Fitting an antibody to the charged helices of a Brevundimonas toxin

How does an antibody grip a surface that carries both kinds of charge? This site on a type II toxin-antitoxin system RelE/ParE family toxin from Brevundimonas is mostly helical, with arginines in one stretch, acidic residues in the next and leucines among them. A short strand adds a tryptophan and exposed backbone.

Target sequence: MRQVRWSKEARDAQRDWLDHLEGIDPRLTDRALAENEALSLRAGAGPFRFRPSRWRGLREASLVRWRKIIVFQVLGDEVLIISFYDARQDLTGVQPVPESN

Starting antibody Fv: VH: EVQLVQSGAEVKKPGASVKVSCKASGYDFTASSMHWVRQAPGQGLEWIGGIDPKNGETKYRRKFQGRVTMTADTSTSTVYMELSSLRSEDTAVYYCTREYPLFGSFRFNYWGQGTLVTVSS VL: DVQVTQSPSSLSASVGDRVTITCRSSQSVTSYNGEYSLSWYLHKPGKAPQLLIYGAEIRKSGVPDRFSGSGSGTDFTLTISSLQPEDFATYYCLQLSGLVGTFGQGTKVEIK

This is the structural model for those sequences.
């Protein structure tokens, strides 16, 4: 099972999202975080079971309840989450930056 | 609504023990750590220790090591702090406080109402 | 053990003054993706502490924008840009990492 790590960009987006939920209802924050962590663990356990993203060499997974998508790469013995965005977001011209070994 | 409801005030003699409870509601009890902080009269805030209710892991400030025990009961969403071999300088208001659940974003975002523990002969 | 030292221990200021409080850790404060594990609290007698700033510089939602935080490594600062009557209190920094917390000794801000 690969370790899962978050890039600064993805982490900042996640933090901002969870801070927004916390302002509404802390139970939403807890549920959202639990679902996000469960999805991250699944990506670490079987990254190649997830669909390829629109960006070459990257895979993606959805938090359907929350309309959020994580974009990740397999990097050695790790899964690196490099992007976290709203599924409705216009991504024209967006290019997640993969890390190199 | 997050609530951390602590047990009532205690009066103890030197050498005794006290066990303070903190019942959590309004959030997932196992999603984040719980900490205990005290303030003695005329003193600043002092961190005592923390417990991760998911796995039972505890860390204590060195000065309390050997005198404090923290436990969590997930069936009642309650954390306990027991302090033994009480001295007069242990007279303080004791707070439980919730650590924010996102790893790496460390802060105490909710606090109990406080429990006054008085140690007097 | 980590030592956290605040300065000053106390100060007197007038409404409208700019107030600066510093917090110094004996060891580099842990960061995760640039977010330092250092937070600032306001404490008034008879009330539980209130979070103002986390991640060294991130203002908690609902905290007035006159409060700001900065710093890195071992040295951190809380600034109140224009002191208000409700701001007299004792302020604490906290270093919290891996279940281990350390408060500074506090800074009492007195008005007039």
């Amino acid at each position: 099972m690969r370790q899962v790590r978050w890039s600064k960009e993805a982490r900042d987006a996640q933090r901002d999202w969870l801070d927004h939920l916390e302002g509404i209802d802390p139970r939403l924050t807890d549920r959202a975080l639990a679902e996000n962590e469960a999805l991250s663990l699944r990506a670490g356990a079987g990254p190649f079971r997830f669909r390829p993203s629109r960006w070459r060499g990257l895979r993606e997974a959805s938090l359907v309840r929350w309309r959020k998508i994580i974009v990740f790469q397999v990097l050695g013995d790790e899964v690196l989450i490099i992007s976290f965005y709203d599924a409705r977001q216009d991504l024209t011209g967006v290019q997640p930056v993969p890390e190199s070994n | 609504e997050v609530q951390l409801v602590q047990s009532g005030a205690e009066v103890k003699k030197p050498g005794a023990s006290v066990k303070v409870s903190c019942k959590a509601s309004g959030y997932d009890f196992t999603a984040s750590s719980m900490h205990w902080v005290r303030q003695a009269p005329g003193q600043g805030l002092e961190w005592i220790g923390g417990i991760d209710p998911k796995n039972g892991e505890t860390k204590y400030r060195r000065k309390f090591q050997g005198r404090v025990t923290m436990t969590a009961d997930t069936s009642t969403s309650t954390v306990y702090m027991e302090l033994s071999s009480l001295r007069s300088e242990d007279t303080a208001v004791y707070y439980c406080t919730r650590e924010y659940p996102l790893f790496g974003s460390f802060r105490f975002n909710y606090w109990g109402q406080g429990t006054l523990v008085t140690v007097s002969s | 053990d980590v030592q956290v030292t605040q300065s000053p221990s106390s100060l007197s200021a007038s409404v409208g003054d700019r107030v600066t409080i510093t917090c110094r850790s004996s060891q580099s404060v842990t960061s995760y993706n640039g977010e330092y594990s250092l937070s600032w609290y306001l404490h008034k007698p008879g009330k539980a502490p209130q979070l103002l700033i986390y991640g060294a510089e991130i203002r908690k939602s609902g905290v007035p924008d006159r409060f700001s935080g900065s710093g890195s490594g071992t040295d951190f600062t809380l600034t109140i840009s224009s002191l208000q009557p409700e701001d007299f209190a004792t302020y604490y920094c906290l270093q919290l990492s891996g279940l281990v917390g350390t408060f500074g000794q506090g800074t009492k801000v007195e008005i007039k």

Antibody residues are marked HC (heavy chain) or LC (light chain) and numbered sequentially along each chain; unmarked residues are the target's. Every structure and binding outcome here comes from prediction, not measurement. Each variant is built on the template, the best design so far, and replaces it only by improving on it.

1. HC D28T changes a CDR-H1 aspartate that rests against D30 and hydrogen-bonds to it through the backbone. What the mutation does is boost predicted binding, and it enters the template. Threonine keeps both contacts and adds a hydrogen bond to D30. Removing a negative charge beside an acid probably helps too.

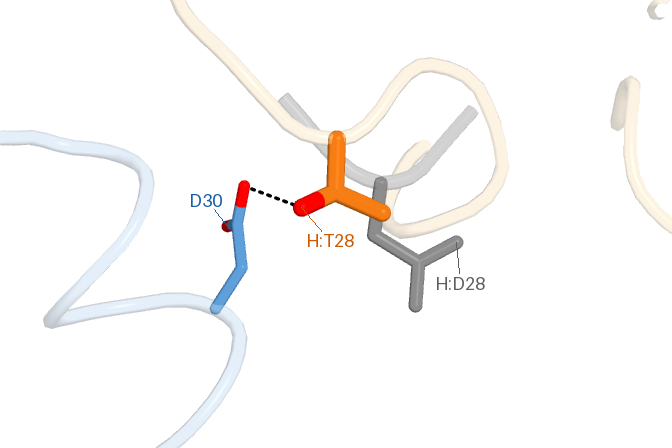
HC D28T beside D30, with the old side chain gray, the new one orange and target residues blue. Throughout, dashed lines are the polar contacts of just the one model drawn; a bond that most other predictions lack is treated as absent in the text.

2. HC Y100V replaces a CDR-H3 tyrosine that hydrogen-bonds to D19 and lies against E22. This variant is predicted to bind far less tightly than the template. No reliable pose emerges, but valine is plausibly too short and nonpolar to engage these acids.

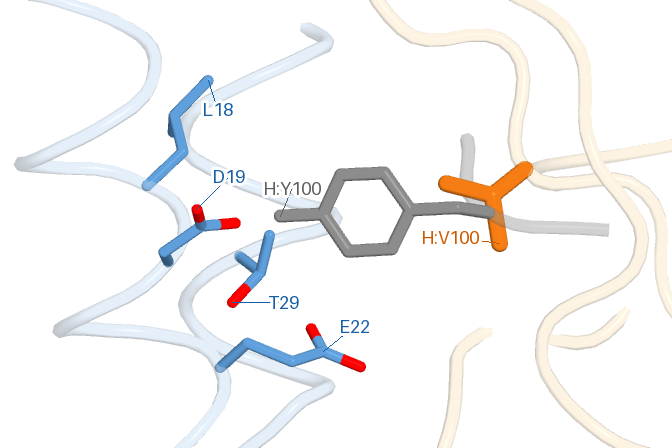
HC Y100V with target residues L18, D19, E22 and T29.

3. LC I58H alters a CDR-L2 isoleucine that leans on R15. Predicted affinity stays about level, so the template keeps isoleucine. Histidine also leans on R15, apparently a comparable contact, while HC L102 loses touch with R15 and LC N33 with K8.

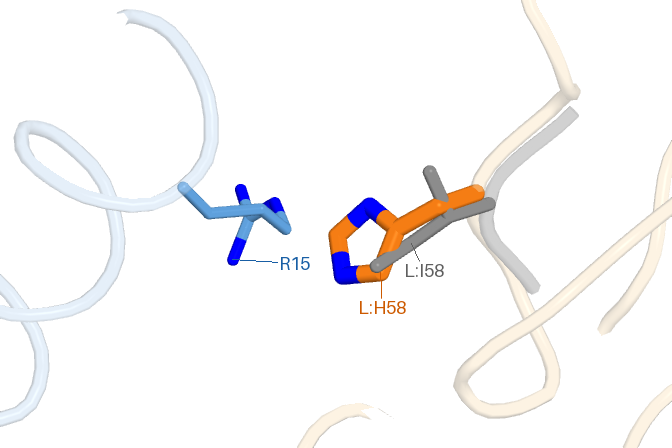
LC I58H beside target residue R15.

4. HC Y100R + HC P101Q + LC I58H changes the tyrosine at D19 and E22, a proline against L33 and the isoleucine at R15. Together they boost predicted binding, and all three are carried forward. HC R100 forms salt bridges with E22 and D30 and contacts L33, HC Q101 grazes L33, and LC H58 hydrogen-bonds to R15. HC F103 trades its backbone bond to R11 for packing against W6, R11 and Q14. Charge pairing is a likely contributor, though this variant alone cannot assign credit.

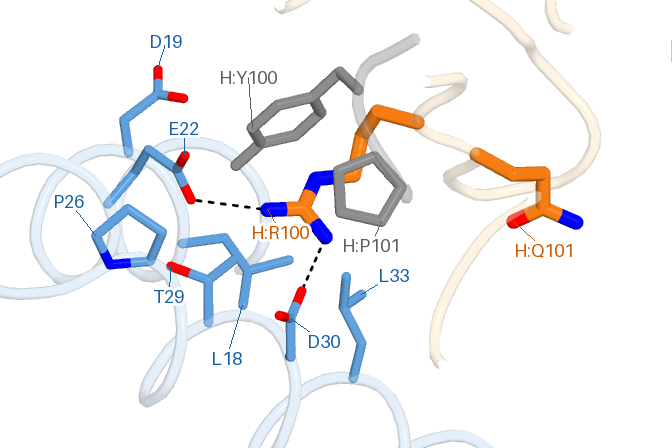
HC Y100R + HC P101Q with L18, D19, E22, P26, T29, D30 and L33.

5. HC R98W replaces a CDR-H3 arginine salt-bridged to D30. The variant is expected to bind much more weakly than the template. Tryptophan settles against P26, the pose shifts, and HC T28 loses its hold on D30. The salt bridge seems to anchor this part of the interface.

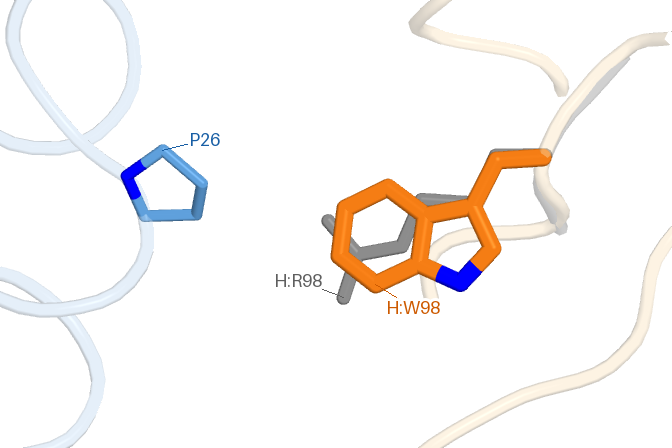
HC R98W near P26, with the old binder laid onto the new pose.

6. HC F103Y + LC Y32V + LC N33Q changes the phenylalanine against W6, R11 and Q14, plus two CDR-L1 residues. LC Y32 contacts Q3 and R5, while LC N33 touches R5 and makes backbone-mediated hydrogen bonds with W6 and R11. Computed affinity is roughly maintained, and the template stands. The new tyrosine hydrogen-bonds to Q14 and glutamine to the backbone of V4 and W6, but valine only brushes Q3. Gains and losses may cancel.

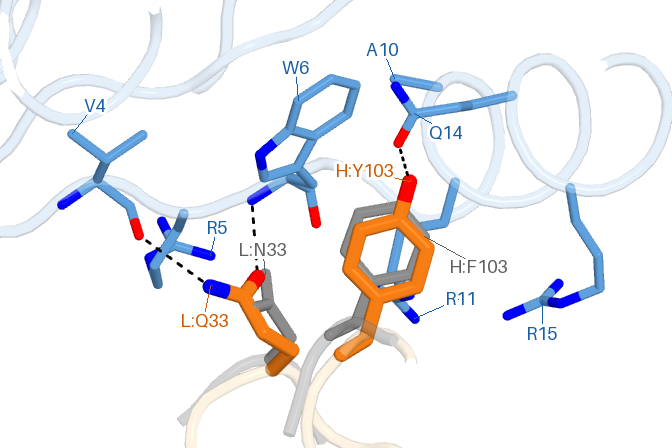
HC F103Y + LC N33Q with V4, R5, W6, A10, R11, Q14 and R15.

7. HC R100Y + LC Y32I + LC H58N replaces the arginine bridging E22 and D30, the tyrosine on Q3 and R5, and the histidine bonded to R15. The effect is to reduce predicted binding sharply. HC Y100 rests on T29, LC I32 skims the strand, and LC N58 meets R15 without a hydrogen bond. Any of these weakened interactions could contribute.

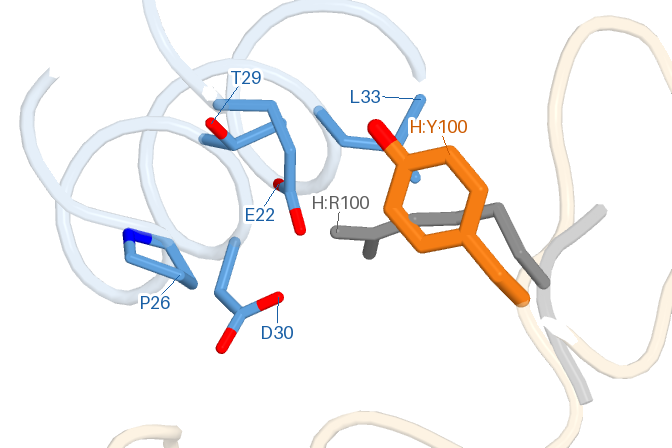
HC R100Y with E22, P26, T29, D30 and L33.

8. HC R100F + HC Q101P + LC Y32I changes the same arginine and tyrosine, along with the glutamine grazing L33. This variant is modelled as binding far less tightly than the template. Phenylalanine lies against T29, proline hardly reaches L33, and isoleucine finds no lasting partner. LC Y54 gains a hydrogen bond to D19, apparently too little to offset the missing salt bridges and strand contacts.

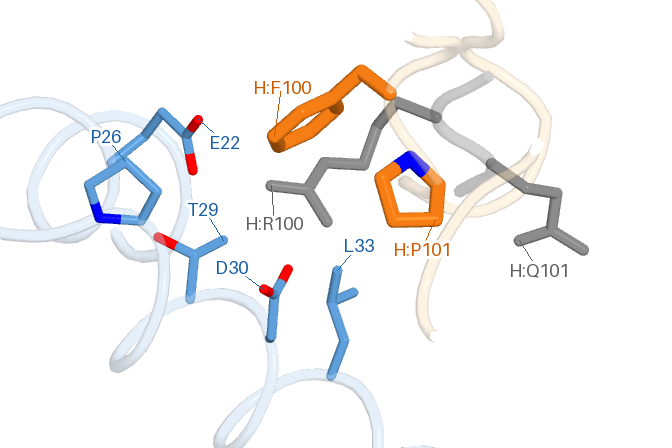
HC R100F + HC Q101P with E22, P26, T29, D30 and L33.

9. HC R100Y alone restores the starting residue where arginine contacts E22, D30 and L33. Predicted affinity falls steeply. Tyrosine touches E22 and T29 but cannot form salt bridges, and CDR-L1 loses contacts with Q3 and W6. This isolates the arginine's value in the template and suggests that its removal could largely explain variants 7 and 8.

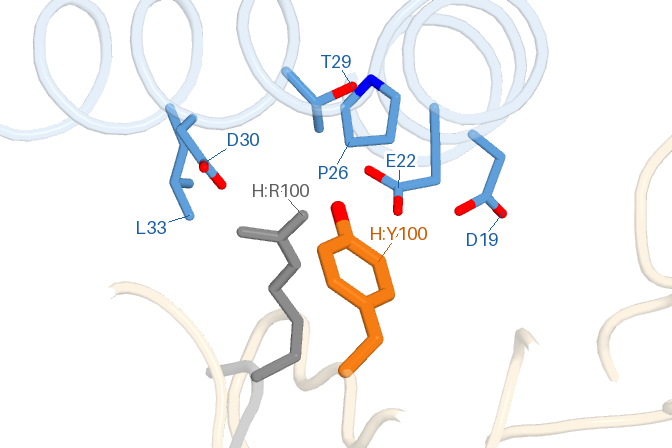
HC R100Y with D19, E22, P26, T29, D30 and L33.

10. HC Q101L + LC N33R replaces the glutamine near L33 and the asparagine engaging R5, W6 and R11. The pair greatly reduces predicted binding. Arginine might be repelled by R5 and R11, but there is no trustworthy pose, so contacts cannot explain the result.

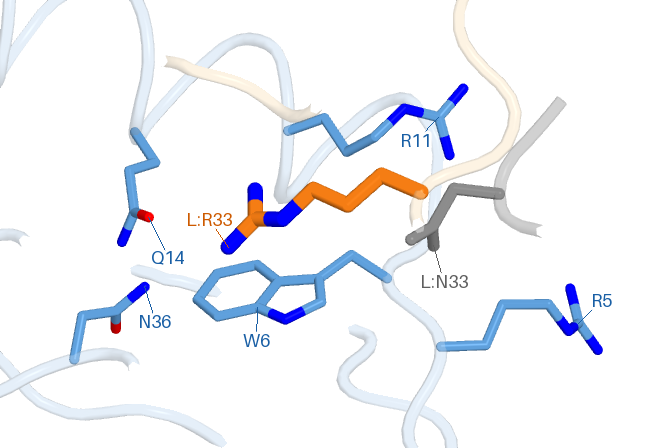
LC N33R laid onto the template's pose, with R5, W6, R11, Q14 and N36.

11. HC F103P + LC Y32W + LC N33Y revisits the three residues that together cover Q3, R5, W6, R11 and Q14. The variant is predicted to bind much less tightly than the template, and its pose is uncertain. Proline removes an aromatic surface and may distort CDR-H3, although no single mutation can be blamed.

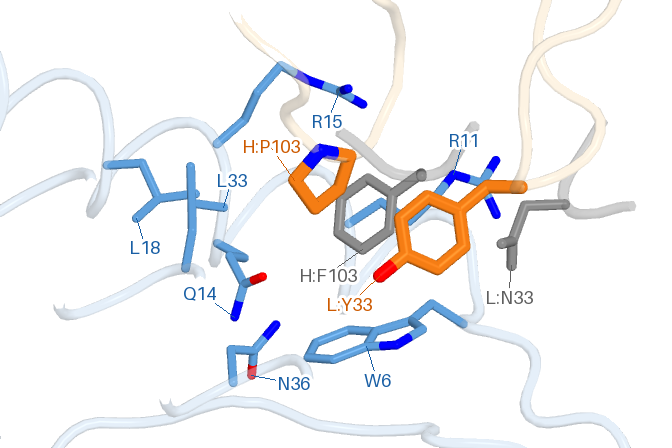
HC F103P + LC N33Y laid onto the template's pose, with W6, R11, Q14, R15, L18, L33 and N36.

12. HC Y110R + LC N33T + LC Y54D changes a CDR-H3 tyrosine hydrogen-bonded to E22, the asparagine bonded to W6 and R11, and a framework tyrosine against R15. Modelled affinity worsens greatly. Aspartate forms a salt bridge with R15, but arginine makes no stable contact, threonine touches W6 and R11 without hydrogen bonds, and HC L102 leaves R15 and L18. These losses seem to outweigh the new charge pairing.

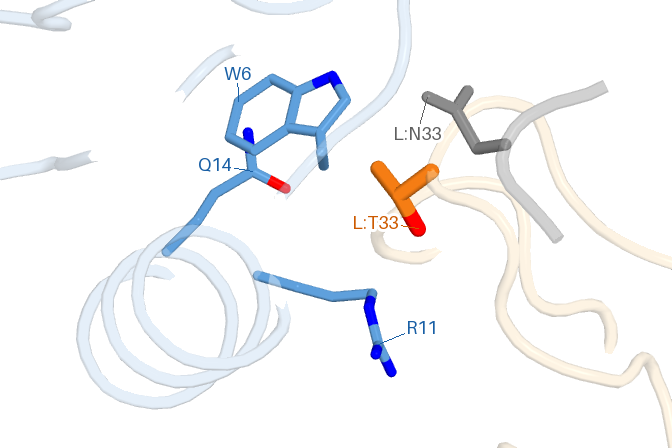
LC N33T with W6, R11 and Q14, the old binder laid onto the new pose.

13. HC L102N + LC N33Y replaces a CDR-H3 leucine against R15 and L18 and the asparagine at R5, W6 and R11. What the pair does is strengthen predicted binding, and both join the template. HC N102 hydrogen-bonds to Q14 while still touching L18. LC Y33 lies against W6 and keeps the backbone bond to R11, and LC Y54 gains a bond to D19. An amide partner for Q14 and an aromatic neighbor for W6 may both help. Since LC N33Y also appears in variant 11, a poor combination need not rule out its members.

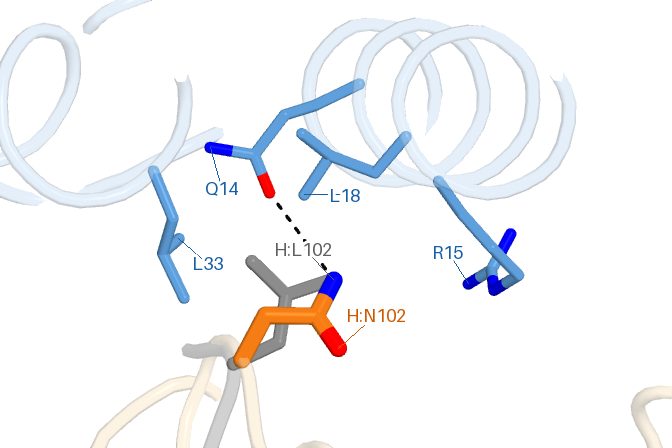
HC L102N with Q14, R15, L18 and L33.

14. HC T28F + HC Y110R + LC Y33A changes the threonine bonded to D30, the tyrosine bonded to E22 and the tyrosine against W6. This variant is expected to bind less tightly than the template. Phenylalanine spreads over R27, D30 and R31 but retains only the backbone hydrogen bond. Arginine again lacks a steady partner, and alanine scarcely reaches R11. The added packing probably cannot repay the losses.

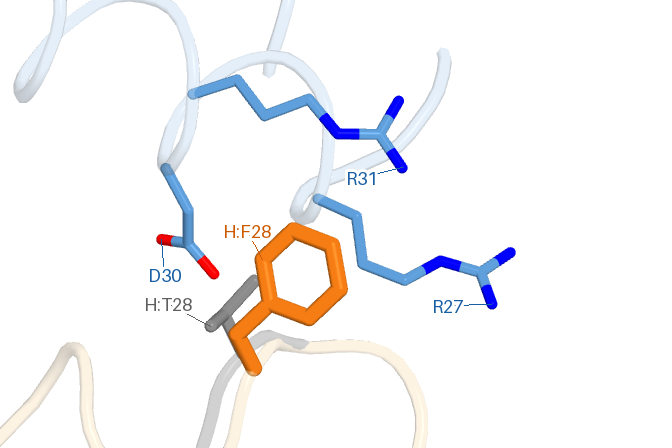
HC T28F with R27, D30 and R31.

15. LC Y33I changes only the tyrosine that contacts W6 and bonds through its backbone to R11. Predicted affinity drops substantially. Isoleucine still touches both, but the backbone bond disappears, as do the bonds from HC N102 to Q14 and LC Y32 to V4. A side chain branched so near the backbone may unsettle the surrounding loops.

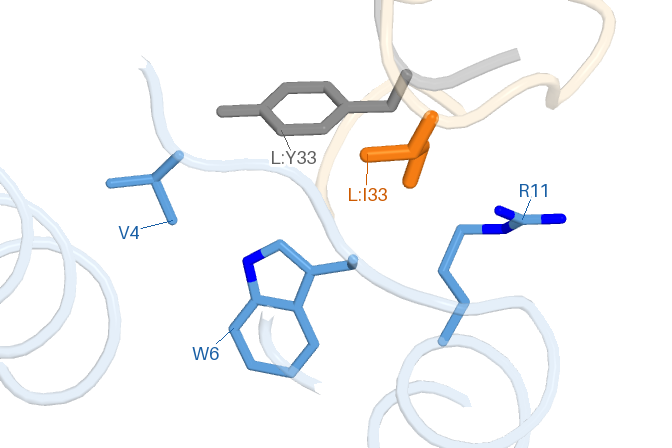
LC Y33I with V4, W6 and R11.

16. HC R98Y replaces the arginine paired with D30. Its effect is to cut predicted binding severely. Tyrosine makes only glancing contact with D30, and although HC R107 gains a salt bridge to D19, HC N102 loses its bond to Q14 and HC F103 its contact with R11. As with tryptophan, an aromatic ring seems a poor substitute for the charge.

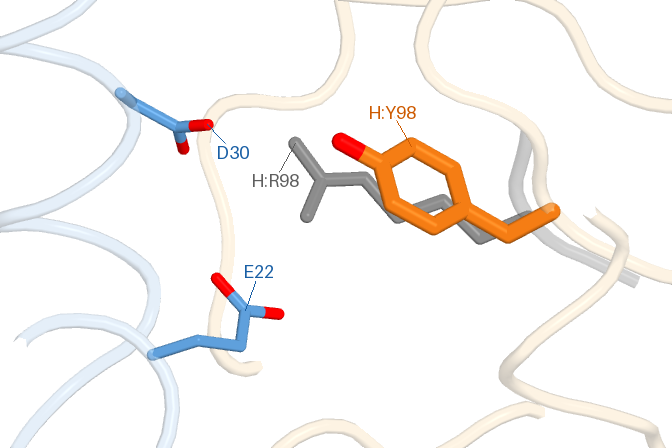
HC R98Y with E22 and D30.

The best design is variant 13, which carries HC D28T + HC Y100R + HC P101Q + HC L102N + LC N33Y + LC I58H. It is predicted to bind far better than the starting antibody, with a confidently modelled interface.

Final sequence: VH: EVQLVQSGAEVKKPGASVKVSCKASGYTFTASSMHWVRQAPGQGLEWIGGIDPKNGETKYRRKFQGRVTMTADTSTSTVYMELSSLRSEDTAVYYCTRERQNFGSFRFNYWGQGTLVTVSS VL: DVQVTQSPSSLSASVGDRVTITCRSSQSVTSYYGEYSLSWYLHKPGKAPQLLIYGAEHRKSGVPDRFSGSGSGTDFTLTISSLQPEDFATYYCLQLSGLVGTFGQGTKVEIK

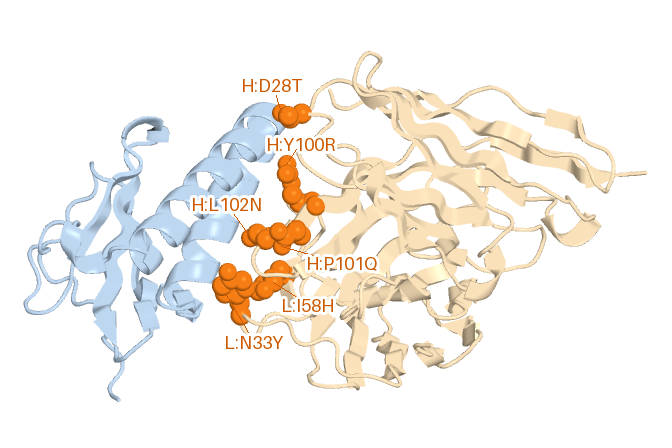
The final complex, with the target pale blue, the antibody pale orange and side chains that differ from the start as orange spheres.

On the acidic stretch, the predictions favor arginine at HC 98 and HC 100 to pair with D30 and E22, and threonine at HC 28 to hydrogen-bond to D30. Beside W6, they prefer tyrosine to isoleucine at LC 33. Single mutations support each of these choices.

With less direct evidence, they favor an aromatic ring at HC 103, a small amide at HC 102 for Q14, and tyrosine at HC 110 for E22. In the final model, LC E35 offers negative charge to R11 and R15, while LC Y54 and LC H58 flank R15 with polar rings.

The predictions argue against aromatic replacements for either key arginine and against branching close to the backbone at LC 33. They also caution against adding charge indiscriminately: every variant with arginine at HC 110 or LC 33 fares worse, though always alongside other mutations. This target appears to favor charges that reach a partner while leaving nearby hydrogen bonds and packing intact.